# A nanobody against a bacterial peptidase domain

The target is a peptidase S24/S26A/S26B/S26C domain-containing protein from Alphaproteobacteria, and the sequence may cover just one domain of it. Its site combines strands, neighbouring loops and a bit of helix. All structures and binding outcomes here come from computation, and none has been measured.

Target: MIRIYKITGNSMYPEYCDKDYLLVFTLFKKQFIKNNQNIVFIHSRLGLIIKKIVSIDYLNKTFCVKGNNSQSISSEMLGIINFSQIKGVPLLHIKNNSN

Starting nanobody: EVQLVESGGGLVQPGGSLRLSCAASDYLFSYAAVGWYRQAPGKGREFVAAISSGGSTEYADSVKGRFTISRDNSKNTVYLQMNSLRAEDTAVYYCAAQFEDQLTGPYWGQGTQVTVSS

Backbone model:
Amino acid sequence: MIRIYKITGNSMYPEYCDKDYLLVFTLFKKQFIKNNQNIVFIHSRLGLIIKKIVSIDYLNKTFCVKGNNSQSISSEMLGIINFSQIKGVPLLHIKNNSN
Amino acid sequence: EVQLVESGGGLVQPGGSLRLSCAASDYLFSYAAVGWYRQAPGKGREFVAAISSGGSTEYADSVKGRFTISRDNSKNTVYLQMNSLRAEDTAVYYCAAQFEDQLTGPYWGQGTQVTVSS
């Protein structure tokens, strides 16, 4: 299944910009997630967000994430994320010319 | 999830002032961009002002010089100071908060009524 999302904010800048669109693949094998991959997940406090994976614990099925710049919420504040919170992986990035 | 509560609306005469508040329930609110939007009866919701997590501000042309947006992260609150109010400022005012890279949203408050009438 593919879903389309509009990106808001700039914590993934320059990779993803405010008002860009993102196609997300929602059906995938979670054992194939990798460090430095962008992942879409539901954060318990922040809702549905996209962040970059920095570490993975395959045994406990958890991972940690970060943003791409100094103004992003830190990995420590984002906490440890369970594989069950994953909603998909980005497939296609559609840039908005008015960015 | 984050909940937003607007307050400070009311009835005021033209030329008067009001200060709106948008308070949040989550300490991560300081990482959100926050905006004020308004909707007059029979019209669409329009942008009024925004403040980034880093403190940068933006205003609609119709309110520049009269409205000031600010934030106090120690209180998880964003303010809209509205001066020199005019009848066309009459609307329900909504705050909206969006965390960086949030794919669904923003989070919206319930709105507060501002009425400018002589």

Numbering runs sequentially along each chain, without an antibody scheme. At the start, the binder's CDR3 loop lies along the target's L48–K51 strand, while CDR1 meets target R45, L46, S72, I73 and M77. Every mutation is in the binder, and each mutant is built on and compared with the incumbent, the best design so far.

## 1. D101→Y/L103→A

D101 forms a salt bridge with target K51, and L103 nestles among target I7, V40 and L48–I50. Keep this mutant or toss it?

Toss; predicted binding worsens, and no reliable pose emerges. Alanine probably leaves the hydrophobic patch underfilled, though the bulky tyrosine may also cost something.

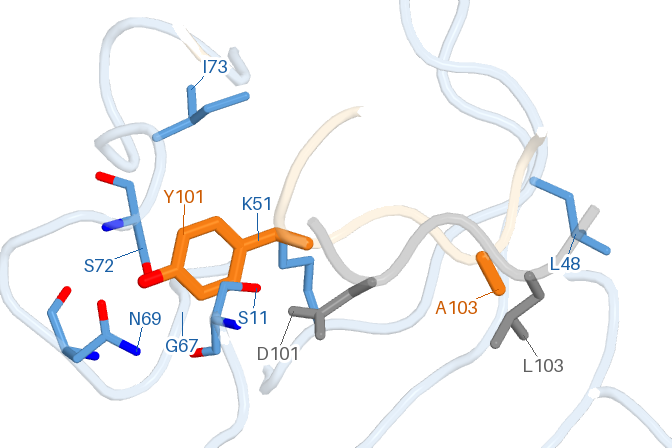
D101→Y/L103→A, laid onto the earlier pose near target L48 and K51, with old side chains gray, new ones orange and target residues blue. Dashes in these pictures mark polar contacts in a single prediction; the discussion ignores those that don't recur across predictions.

## 2. D101→S/G105→A

Besides pairing with target K51, D101 bonds backbone to backbone with target I50. G105 has no steady contact. Does this mutant impair binding?

Yes, modelled binding is impaired, and the placement becomes uncertain. Either mutation could be responsible.

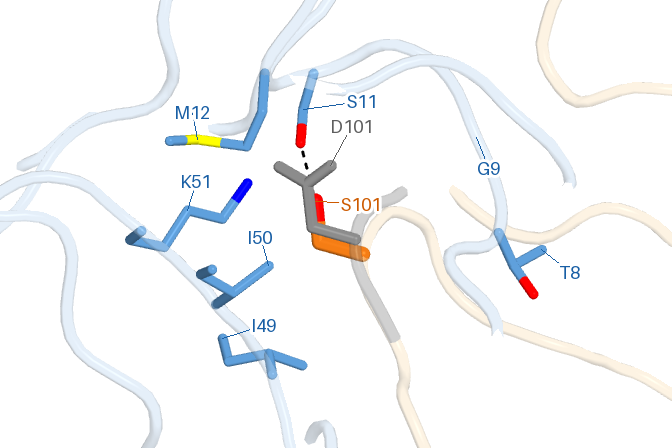
D101→S beside target M12, I50 and K51.

## 3. Y31→F/Y107→F

Y31 rests against target S72, I73 and M77, and Y107 hydrogen-bonds to the backbone of target L46. Is binding better without their hydroxyls, or not?

Better, the prediction says, and this becomes the incumbent. F31 keeps the same neighbours, F107 leans on target L46, and binder V2 gains a backbone bond to target R45. A nonpolar ring may suit L46's greasy side chain.

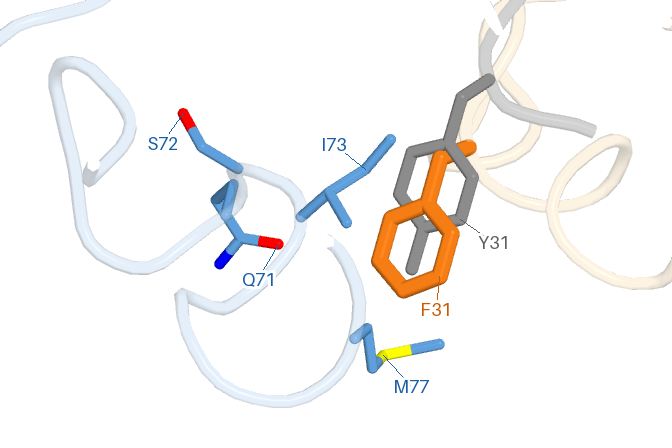
Y31→F beside target S72, I73 and M77.

## 4. E100→T/D101→H

Both acids pair with target K51 and hydrogen-bond to target N68. Keep or toss?

Toss; computed binding worsens sharply, with no dependable pose. Removing both negative charges probably leaves the lysine without a partner.

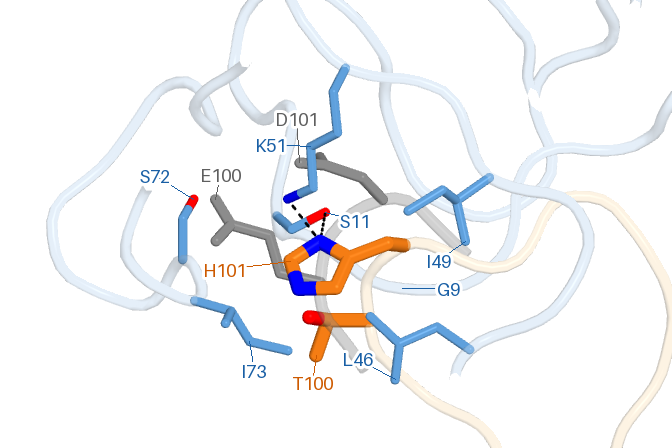
E100→T/D101→H near target S11, K51 and S72.

## 5. L28→Q/L103→I

L28 touches target R45, L46, I73 and M77, while L103 lies against target V40 and L48–I50. Does replacing them impair binding?

Yes, severely in the model, which cannot settle on a pose. Glutamine brings polarity to a mostly oily patch, and isoleucine's earlier branch may fit the strand poorly.

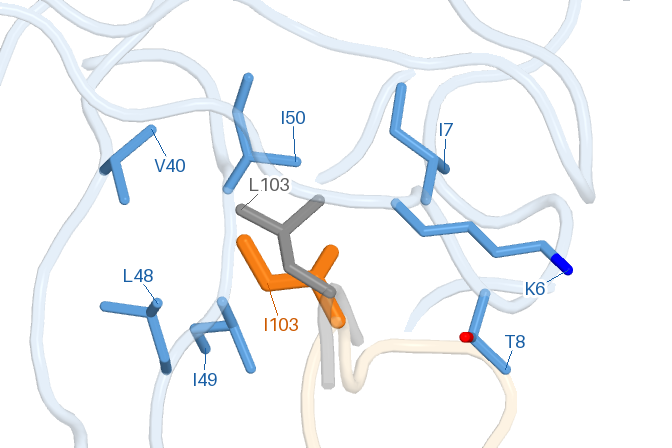
L103→I among target I7, V40 and L48–I50.

## 6. Y27→K/E100→W

Y27 covers target R45 and M77, and E100 bonds with target K51, N68 and S72. Is binding better afterwards, or not?

Not. It is predicted to be far worse, and the docking is unresolved. Lysine may be repelled by R45, and tryptophan cannot replace a salt bridge.

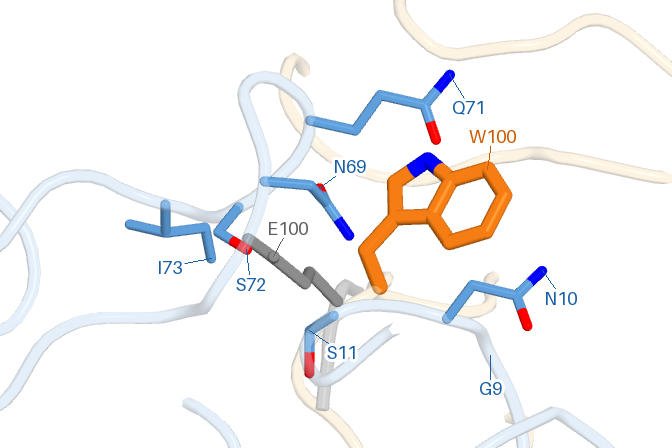
E100→W near target S11 and S72.

## 7. F31→L/T104→L

F31 sits on target S72, I73 and M77, and T104 on target L48. Keep or toss two leucines here?

Toss; expected binding falls steeply, and no trustworthy pose remains. Position 31 may need a broad ring, but its effect cannot be separated from that of 104.

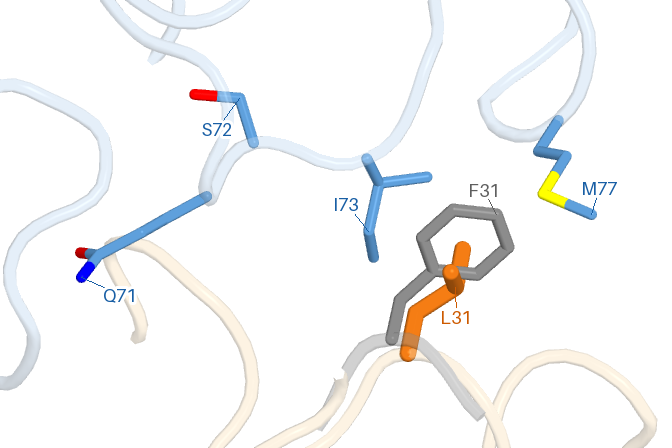
F31→L beside target S72, I73 and M77.

## 8. F31→Y/D101→G

F31 faces target S72, I73 and M77, while D101 engages target I50, K51 and N68. Does this mutant impair binding?

No; predicted binding is left about intact, and the incumbent stays. Y31 has the same neighbours, and G101 retains the backbone bond to target I50. The aspartate side chain appears dispensable, perhaps because binder E100 also pairs with K51.

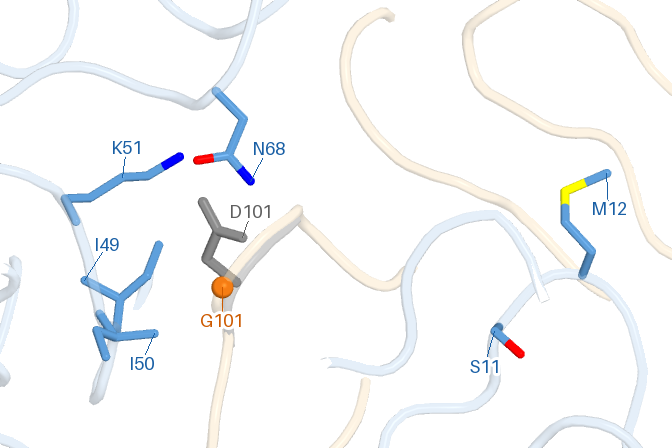
D101→G beside target I50, K51 and N68.

## 9. F99→L/D101→G

F99 presses against target L46, and D101 holds target I50, K51 and N68. Is binding better with these smaller residues, or not?

Not. Modelled binding is worse, and the pose is doubtful. Since mutant 8 tolerates G101, suspicion falls on losing the ring at 99.

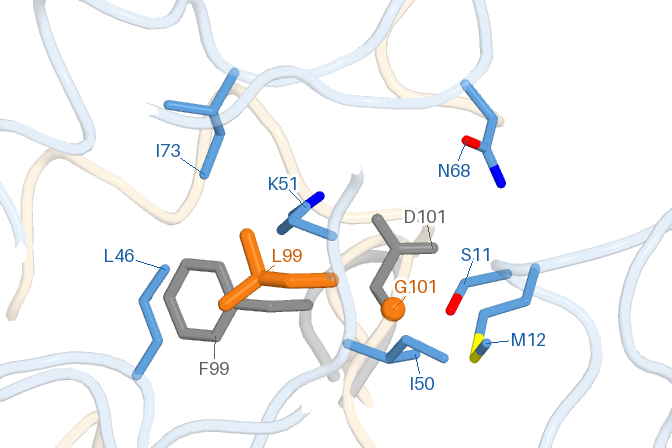
F99→L/D101→G near target L46, I50 and K51.

## 10. Q98→N/F99→L

Q98 only grazes target T8, while F99 contacts target L46. Keep or toss?

Toss; computed binding is much worse, without a credible pose. L99 again accompanies a loss, although the shorter amide at 98 may add to it.

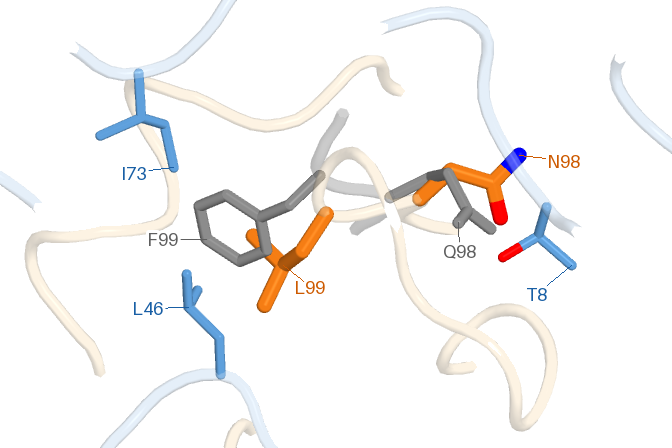
Q98→N/F99→L near target T8, L46 and I73.

## 11. F31→Y/T104→R

F31 lies against target S72, I73 and M77, and T104 against target L48. Does this pair impair binding?

No, it greatly improves predicted binding and becomes the incumbent. The pose shifts: both positions keep their neighbours, Y31 adds a hydrogen bond involving backbone with target Y13, and binder A33 and L103 reach target M12 and I7. Y31 brings no net gain in mutant 8, which hints at arginine, whose long stem can lie along L48, but neither mutation is tested alone.

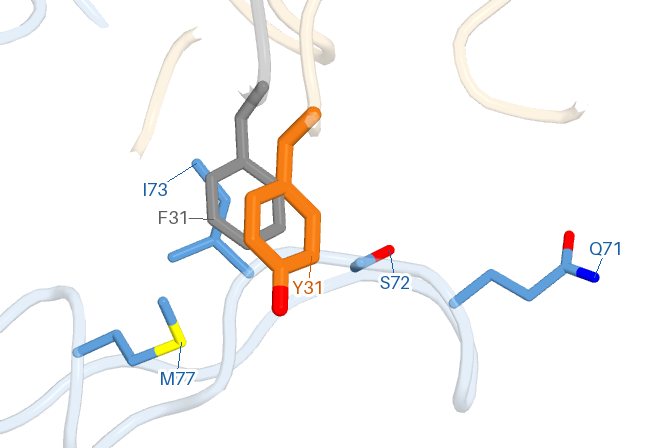
F31→Y beside target S72, I73 and M77.

## 12. L28→F/D101→Y

L28 fits among target R45, L46, I73 and M77, and D101 meets target I50, K51 and N68. Is binding better with two aromatics, or not?

Not. The prediction is far worse. F28 additionally reaches target H43, while Y101 keeps the I50 backbone bond but loses the salt bridge and the N68 hydrogen bond. Glycine gives those up harmlessly in mutant 8, so excess bulk at either position seems likelier.

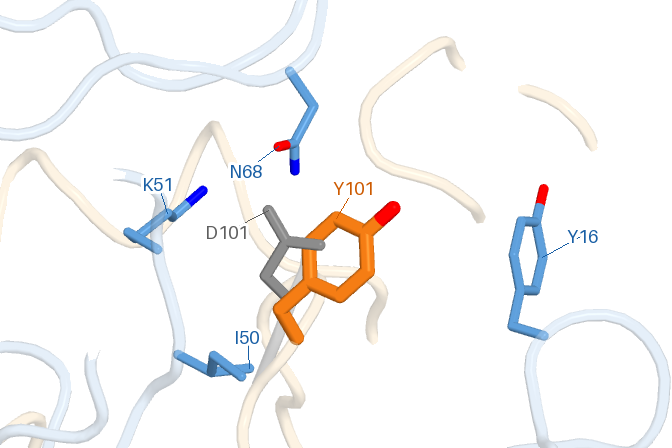
D101→Y beside target Y16, I50, K51 and N68.

## 13. D26→Q/F99→Y

D26 forms a salt bridge with target R45, and F99 rests on target L46. Keep or toss?

Toss; modelled binding drops heavily, and the binder finds no convincing position. Glutamine forfeits the charge pair, and a hydroxyl may be unwelcome near L46.

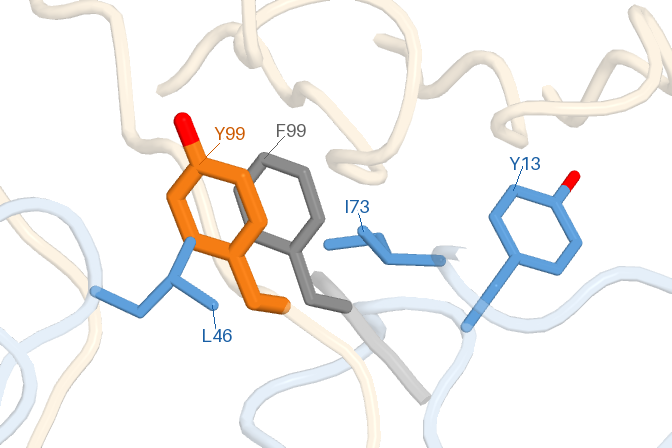
F99→Y near target Y13, L46 and I73.

## 14. D26→E/F107→D

D26 pairs with target R45, and F107 touches target L46. Does this mutant impair binding?

Yes, expected binding is badly impaired, and the pose is indeterminate. A charge in place of the ring beside L46 is a plausible cause, though glutamate's extra length could also matter.

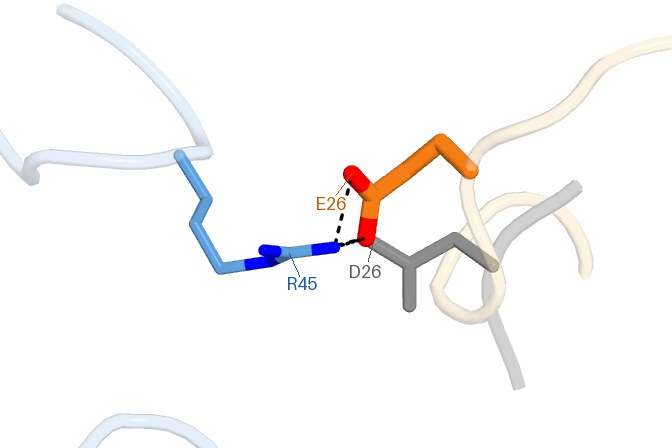
D26→E beside target R45.

## 15. L28→M/A96→I

L28 contacts target R45, L46, I73 and M77, while A96 just brushes target M12. Is binding better afterwards, or not?

Not. It is computed to be much worse, with no secure placement. Methionine may fit less snugly, or isoleucine may crowd the base of CDR3.

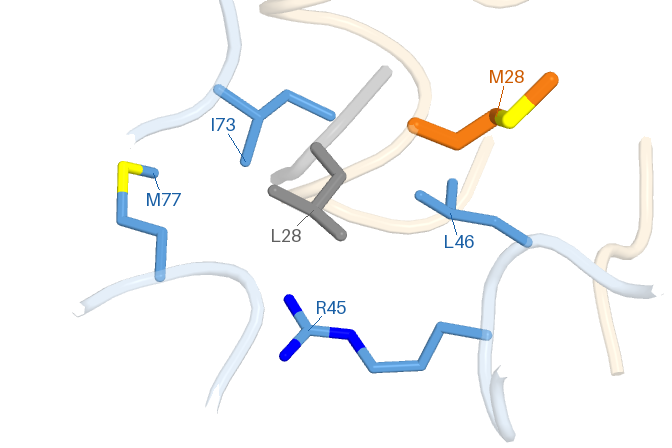
L28→M, laid onto the earlier pose, among target R45, L46, I73 and M77.

## 16. D101→G/Q102→V

D101 engages target I50, K51 and N68, and Q102 lies on target I49. Keep or toss?

Keep; predicted binding improves greatly, making this the incumbent. G101 bonds backbone to backbone with target S11 and Y13 as well as I50, and V102 stays on I49. Binder E100 adds hydrogen bonds with target K51 and N68, while binder E1 and A33 lose contacts. Glycine probably lets the loop settle closer while valine suits the nonpolar strand, so the credit belongs to the pair.

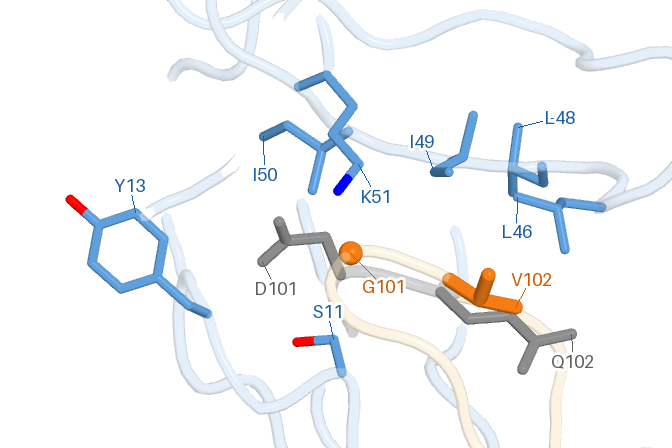
D101→G/Q102→V near target S11, Y13, I49 and I50.

## 17. E100→D/V102→Q

E100 reaches target Y13, K51, N68 and S72, and V102 covers target I49. Does this mutant impair binding?

Yes, modelled binding is greatly impaired. D100 turns to target G9–S11 and loses the salt bridge, while Q102 leaves I49 for a hydrogen bond with target T8. Aspartate seems too short to do glutamate's job, and the lost nonpolar contact may contribute.

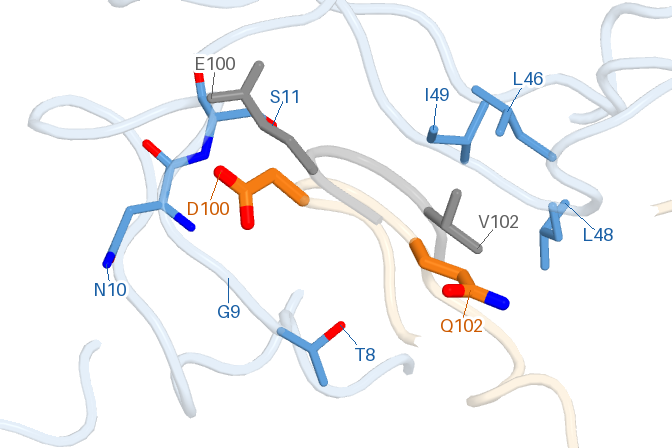
E100→D/V102→Q near target T8–S11 and I49, with the old binder laid onto the new pose.

## 18. D26→N/V102→L

D26 pairs with target R45, and V102 sits on target I49. Is binding better after these conservative mutations, or not?

Not. It is predicted to be far worse. N26 trades the salt bridge for a bond to R45's backbone, and binder V2 and L28 lose their hold on that residue. L102 only skims I49 and its surroundings. Both the charge and valine's compact shape may matter.

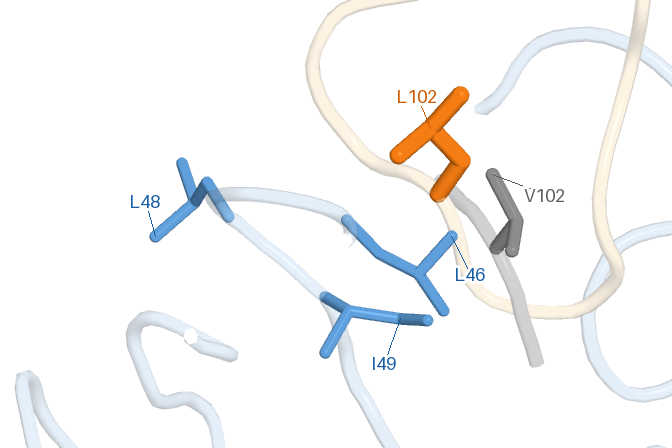
V102→L beside target L46, L48 and I49.

## 19. R104→T/G105→S

R104 stretches over target Y5 and L48, and G105 now bonds backbone to backbone with target T8 and G9. Keep or toss?

Toss; computed binding worsens markedly. T104 keeps L48 but misses Y5, and S105 retains a hydrogen bond to T8 without the backbone pairing. The loop probably benefits from both arginine's reach and glycine's flexibility.

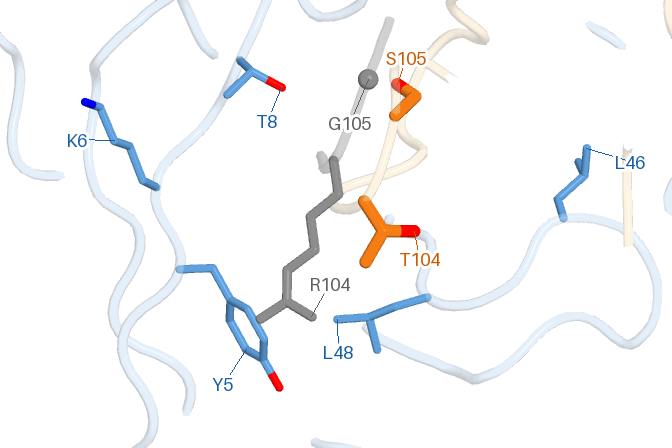
R104→T/G105→S near target Y5, T8 and L48.

## What does this target want from a binder?

The best design is mutant 16, which differs from the start by D101→G/Q102→V/T104→R/Y107→F. Its modelled interface is confident, and its predicted binding is far better than the start's.

Final nanobody: EVQLVESGGGLVQPGGSLRLSCAASDYLFSYAAVGWYRQAPGKGREFVAAISSGGSTEYADSVKGRFTISRDNSKNTVYLQMNSLRAEDTAVYYCAAQFEGVLRGPFWGQGTQVTVSS

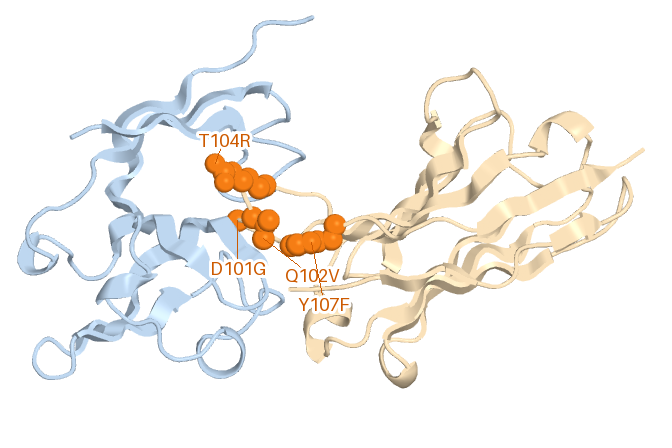
The final complex, with the target pale blue, the binder pale orange and the side chains that differ from the start as orange spheres.

The predictions favor a CDR3 that hugs the target through backbone bonds, with glycines at 101 and 105. Binder V102 and L103 supply well-fitted nonpolar side chains for the target's L48–I50 strand, and the long R104 spans target Y5 and L48. Two acids anchor the interface: binder D26 at target R45 and binder E100 at target K51. Binder F99 and F107 meet target L46, while binder Y27, L28 and an aromatic at 31 cover the patch around target M77.

The predictions disfavor neutralizing or resizing those acids, adding bulk at 101, replacing the leucines at 28 and 103, and putting polar groups against target L46. Because every mutant carries two mutations, these preferences for individual positions remain inferences.